The target is an excisionase family DNA binding protein, or possibly one domain of it. The site in question spans a helical stretch near its N terminus, a second helical patch, and a pair of strands with the turn between them.

Target sequence: MTNQPPSEIERLLITTDEAAQRLGIHRSTLYDLIRTNKLRTVKIGARRLVRVSALEEAITLLEEETAA

The starting binder is a 94-residue helical minibinder: NPPPPSPRSLRRDLINAVAIILERASKKGKKAGLQAIENRRAFFRRRYGGDPALLRKAMSDMDKLEKLLIDAFNAPPDPEDPEAAAKAKKKKNQ

In silico complex, binder last:
Amino acid sequence: MTNQPPSEIERLLITTDEAAQRLGIHRSTLYDLIRTNKLRTVKIGARRLVRVSALEEAITLLEEETAA
Amino acid sequence: NPPPPSPRSLRRDLINAVAIILERASKKGKKAGLQAIENRRAFFRRRYGGDPALLRKAMSDMDKLEKLLIDAFNAPPDPEDPEAAAKAKKKKNQ
Repeated sequence: MTNQPPSEIERLLITTDEAAQRLGIHRSTLYDLIRTNKLRTVKIGARRLVRVSALEEAITLLEEETAA
Repeated sequence: NPPPPSPRSLRRDLINAVAIILERASKKGKKAGLQAIENRRAFFRRRYGGDPALLRKAMSDMDKLEKLLIDAFNAPPDPEDPEAAAKAKKKKNQ
């Protein structure tokens, strides 16, 4: 039984690939956001994961920059 | 006394569990992260043991988080990650 709906974990925590996809940007642009502290991440071993709440904060910040 | 277990309380407890587990895994490594998962499984059994549907959901979520942690610790560095590039340079310069 592998066709289960997404878990709450999958709704709270995503990869950097998924984060870039949701923002509609290239991976290199996503890593620029991380480098400039515009997107918070957590590093687990050699990989980064993104909490969806941090993605929402980054979207709000970017919207504020364009509205100015 | 906290209110009875509910879908809303489970959602809050899962958000808190993710935060604690990620912090432990990030700061103290794989063993600490997996131990934090076990501690959260025990917490969910105690709080949600009287509601099999909520308990099953909590345990399924901990299983998925455990898989995510193990996969992250086993994965190679992402070459676009600036921290990974800096570590590679440091290793070669030893």

Binder helices 1 and 3 lie against target E8, I9, L12, L13 and I44, while the following loop and helix 4 meet target R27, Y31, K43, R47 and R48. All structures and effects here come from computation, with nothing measured at the bench. Each mutant is built on and compared with the best design so far, which I call the reference. Substitutions are always in the binder.

In terms of binding the target, A72I with P77K, E80T and E83Q is predicted to be inferior to the reference. The larger I72 still meets target I44 and also reaches R47, but the loop residue at 77 lets go of target A46. Removing the acids at 80 and 83 costs the salt bridges to target R27, K43 and R48, which probably outweighs the extra packing on such a basic surface.

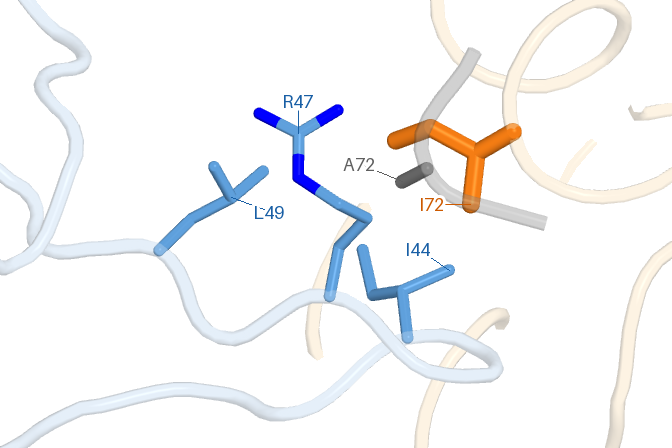
A72I near target I44, R47 and L49, with the old side chain gray, the new one orange and target residues blue. These views use one predicted model apiece and draw its polar contacts as dashes; some don't hold up in repeat predictions, and the text doesn't count them.

D61K with K64A, both in helix 3, seems to disfavor complex formation in the model. K61 keeps the hydrogen bond to the backbone of target E8 and pairs with its side chain, but it leaves target I9 and sits near the positive target R11. Meanwhile the binder's own R11 loses its salt bridge to E8, so one ion pair may simply replace another. A64 trades target S7 for I9.

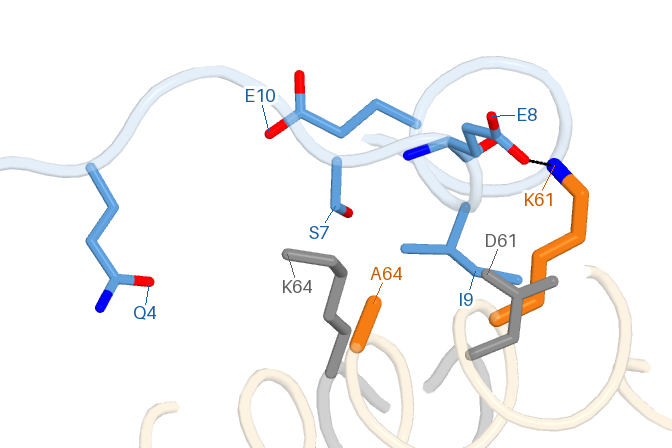
D61K and K64A beside target S7, E8, I9 and E10.

The combination of L65F, E80Y and A84E is predicted to strengthen binding. In helix 3, F65 extends from target I9 to L13. Y80 gives up the loop's E80 salt bridge to target R27 but lays its ring against R27, S28 and Y31. In helix 4, where alanine had no steady partner, E84 pairs with target K43 and touches A46. Broader packing and a complementary charge are both plausible contributors, and this becomes the reference.

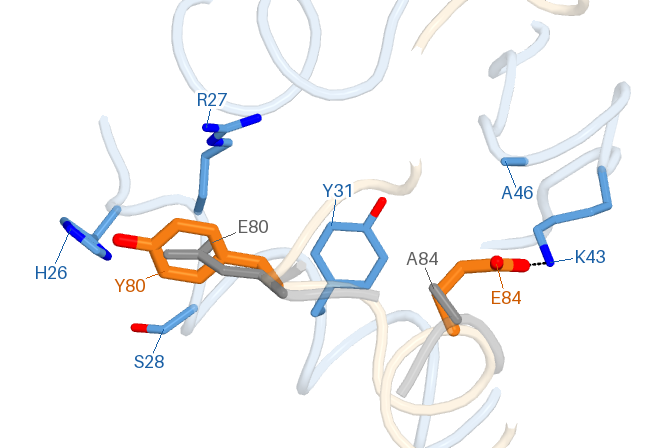
E80Y and A84E with target R27, S28, Y31, K43 and A46.

With M62Y, P76W and E84Y present, the binder's hold is expected to loosen drastically. No reliable bound arrangement emerges, so there are no new contacts to read. Previously, M62 only grazed target I9, the P76 backbone accepted a hydrogen bond from target R47, and E84 paired with target K43. Any of the three aromatics could be responsible.

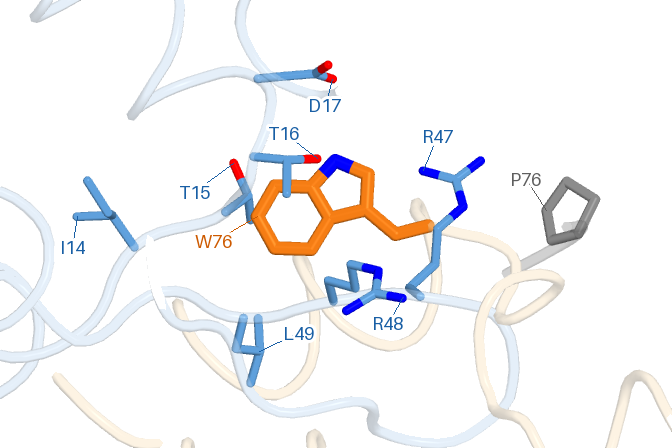
P76W laid onto the earlier design's pose, near target T16, R47, R48 and L49.

D61W plus P76F makes a far inferior binder, going by the prediction. W61 rests on target I9 and E10 without aspartate's hydrogen bond to the E8 backbone. F76 loses the backbone link to target R47 and only brushes A46. That link needs no side chain, so proline may matter by holding the loop in shape. Binder L14 and F65 also slip off target E8 and I9, respectively.

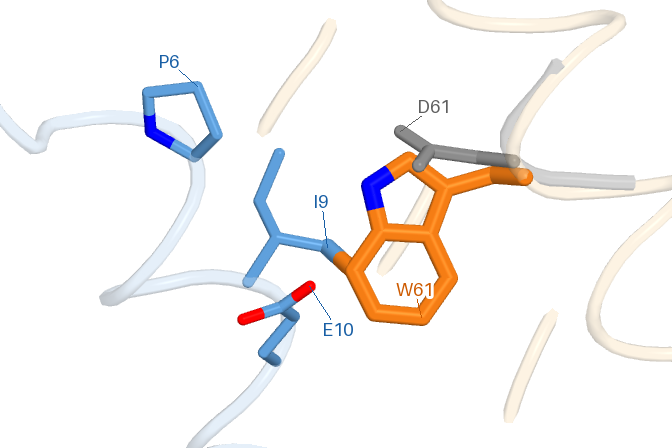
D61W near target P6, I9 and E10, with the old binder laid onto the new pose.

Relative to the reference, A25L with K87W appears to disfavor the modelled complex. Position 25 in helix 1 hardly reaches target I44 with either side chain. W87 removes a positive charge near target K43 but finds no partner itself. Elsewhere, binder D61 loses its E8 backbone hydrogen bond and its I9 contact, although the contacts don't show why.

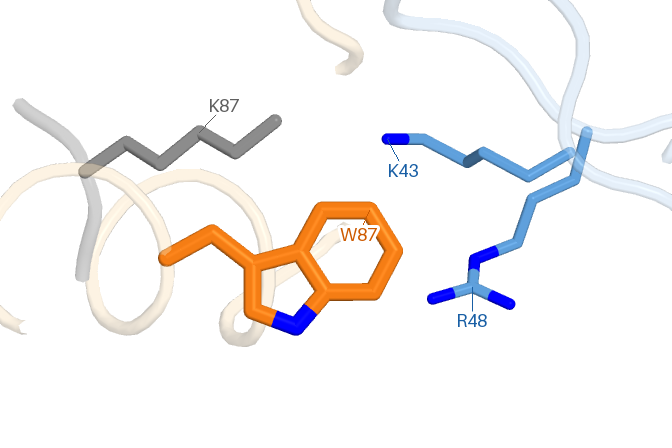
K87W with target K43 and R48.

F65L together with A88K is predicted to leave binding about unchanged. Leucine keeps target I9 and gives up L13, while position 88 stays clear of the target. This suggests that the earlier gain owed more to Y80, E84 or both than to F65. The reference stays, with its phenylalanine.

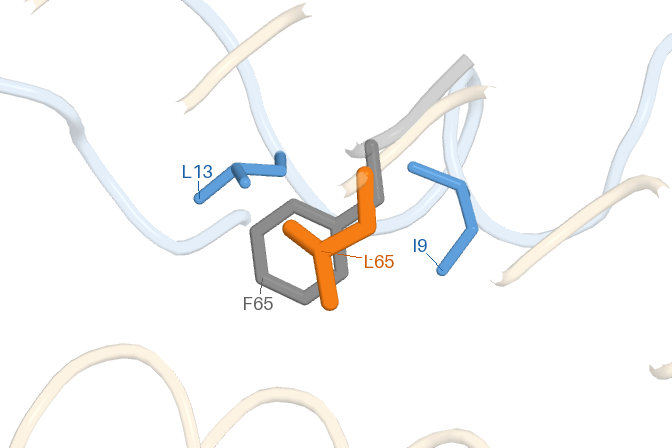
F65L beside target I9 and L13.

Given D61N and K64V, the binder's grip should tighten, according to the calculation. N61 hydrogen bonds to the backbone of both target E8 and I9, where aspartate reached only that of E8. An amide can donate as well as accept, and it brings no negative charge to this acidic stretch. V64 adds target I9 and E10 to the S7 contact that lysine made. Both substitutions are carried forward.

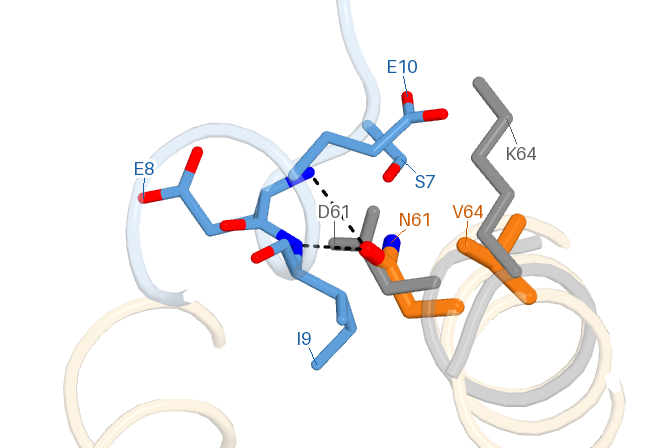
D61N and K64V with target S7, E8, I9 and E10.

For target binding, L14M, L69S and K87E together give a much poorer prediction than the reference. M14 in helix 1 moves from target E8 to I9, and the small, polar S69 in helix 3 nearly abandons target I44. E87 forms no steady pair with target K43 despite the opposite charge. Binder S26 and N61 lose their hydrogen bonds to the K43 and I9 backbones, suggesting that the helices seat less well.

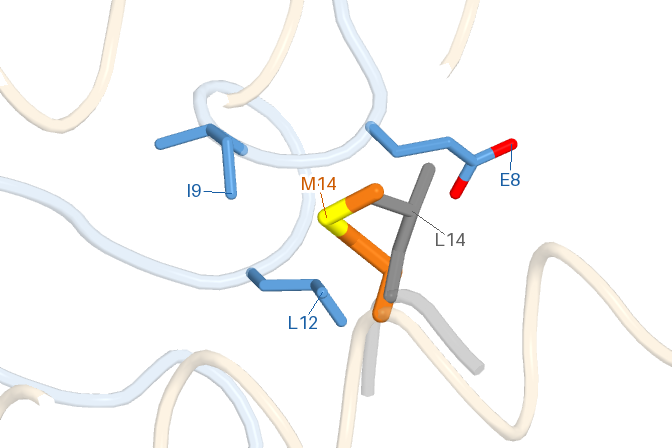
L14M near target E8, I9 and L12.

The set N61I, A75E, D81S and P82H strongly disfavors the computed complex. Isoleucine touches target E8 but cannot make asparagine's side-chain hydrogen bonds. E75 turns simple packing on target R47 into a salt bridge, but S81 loses target R48 and Y31, and H82 also leaves Y31. The whole binder shifts, so blame is hard to assign.

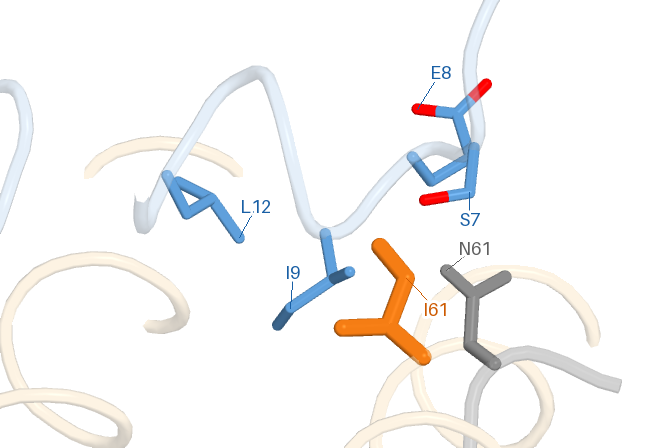
N61I with target S7, E8, I9 and L12.

L14I, F65D and L69Q are jointly predicted to weaken binding. I14 switches from target E8 to L12. D65 leaves target I9 and scarcely meets L13, Q69 retains little contact with target I44, and binder N61 loses its backbone hydrogen bonds. Since leucine was tolerated at 65, the likely trouble is putting polar groups against hydrophobic target side chains.

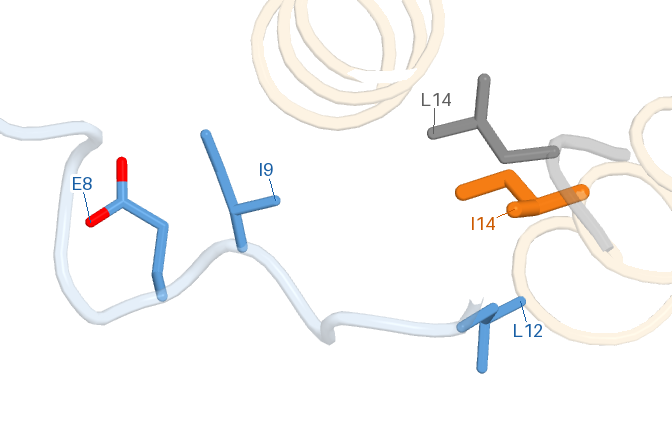
L14I beside target E8, I9 and L12.

Once N1Q, R11L, E23A and K30R are in place, the modelled hold tightens. Positions 1, 23 and 30 have no steady target contact before or after. L11 in helix 1 surrenders arginine's salt bridge to target E8, but binder K57 takes over that pairing and N61 gains a hydrogen bond to the E8 side chain. Perhaps removing the arginine frees E8 for better-placed partners, though R11L is never tested alone. All four enter the reference.

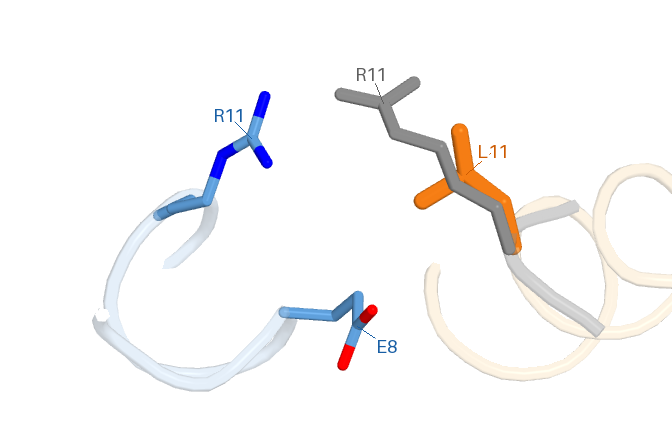
R11L with target E8 and R11.

L14P, V18A, K57M and E84K make a binder that is expected to be far inferior. P14 moves from target E8 to I9 and probably distorts helix 1, while A18 falls short of target L12. M57 cannot pair with target E8, and binder N61 loses that residue too. K84 replaces the partner of target K43 with a like charge, so both ends of the interface give up contacts.

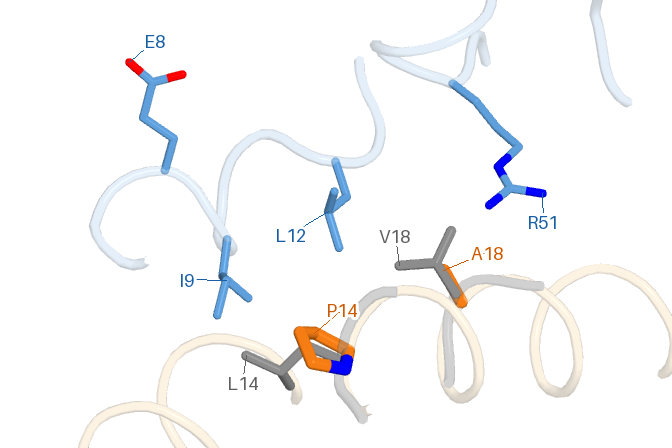
L14P and V18A near target E8, I9, L12 and R51.

Compared with the reference, N61D with E84I and K87G looks unfavorable for the predicted complex. D61 keeps the hydrogen bond to the target E8 backbone but loses those to its side chain and the I9 backbone, and binder K57 separates from E8. I84 drops the salt bridge to target K43. G87 removes a like charge near that lysine, evidently without making up the difference.

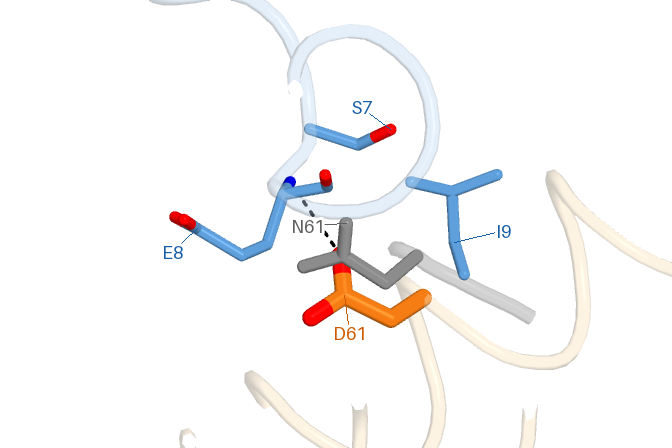
N61D with target S7, E8 and I9.

I15M, M62R, D78I and E83Y are predicted to weaken binding severely, leaving no trustworthy docked structure. In the reference, I15 sits on target L12, D78 binds target R27 and Y31, and E83 bridges target K43 and R48. Removing both acids is a plausible cause, as is placing a charge at 62, beside target I9.

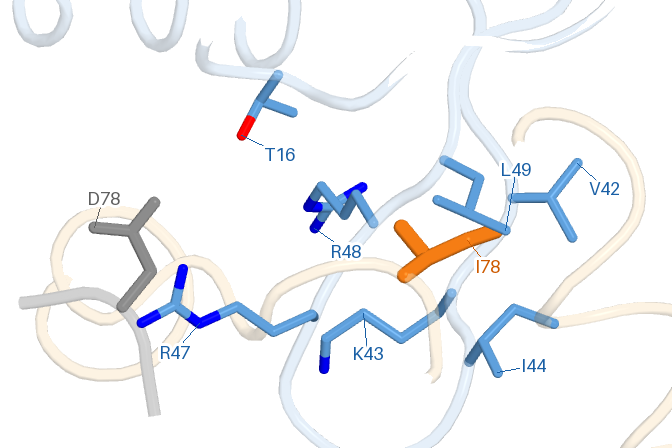
D78I laid onto the earlier design's pose, near target K43, I44, R47 and R48.

With I15V, M62I, F73L and P76F, the computed hold loosens sharply, and the binder cannot be placed with confidence. The changes look mostly conservative, but they shrink the side chains covering target L12 (from 15) and I44 and G45 (from 73), and remove the loop proline. Every mutant without a dependable pose alters M62, which hints at a structural role without isolating one.

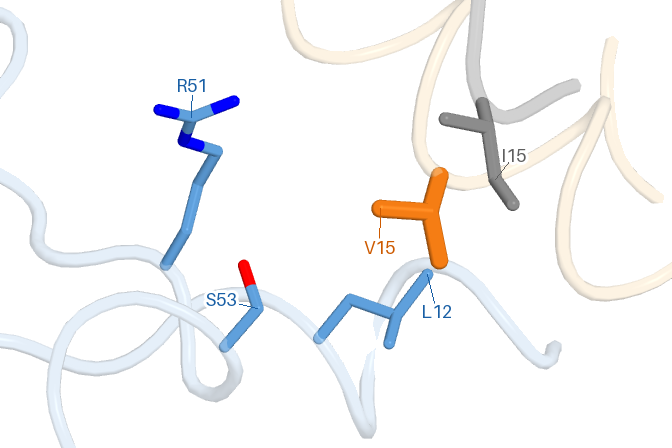
I15V near target L12, R51 and S53.

A53E with K89A is presumably on par with the reference in predicted binding. Neither position, in helices 3 and 4 respectively, has a steady target contact before or after, so the reference is kept.

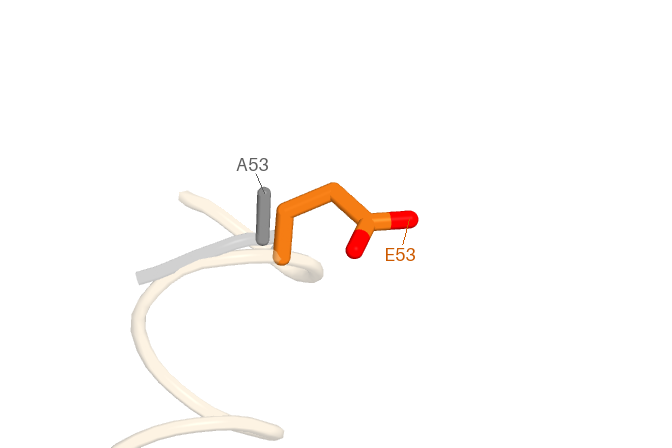
A53E, with no target residue close enough to be drawn.

The best design overall carries N1Q, R11L, E23A, K30R, D61N, K64V, L65F, E80Y and A84E. It is predicted to bind far better than the start, with a confidently modelled interface.

Final sequence: QPPPPSPRSLLRDLINAVAIILARASKKGRKAGLQAIENRRAFFRRRYGGDPALLRKAMSNMDVFEKLLIDAFNAPPDPYDPEEAAKAKKKKNQ

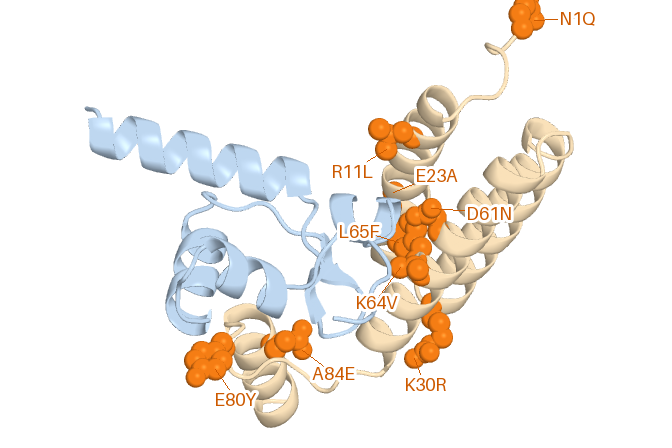
The whole final complex, with the target pale blue, the binder pale orange and side chains that differ from the start as orange spheres.

Bearing in mind that the substitutions came in groups, the predictions favor matching three surfaces. Around target E8 and I9, they favor a small neutral hydrogen bonder at binder 61, with asparagine the best tried, supported by lysine at 57 and valine at 64. Over target L12, L13 and I44, they favor hydrophobic side chains: I15, V18, L22, leucine or phenylalanine at 65, L69 and F73. Against the basic face of target R27, K43 and R48, they favor acids at binder 78, 81, 83 and 84, with tyrosine at 80 resting on target Y31.

The changes to avoid, by the same predictions, are hydrophobic or charged residues at 61, polar residues at 65 and 69, and removal of those acids. Binder L14, M62 and P76 are best left alone, since every mutant that replaces one of them is predicted to bind worse.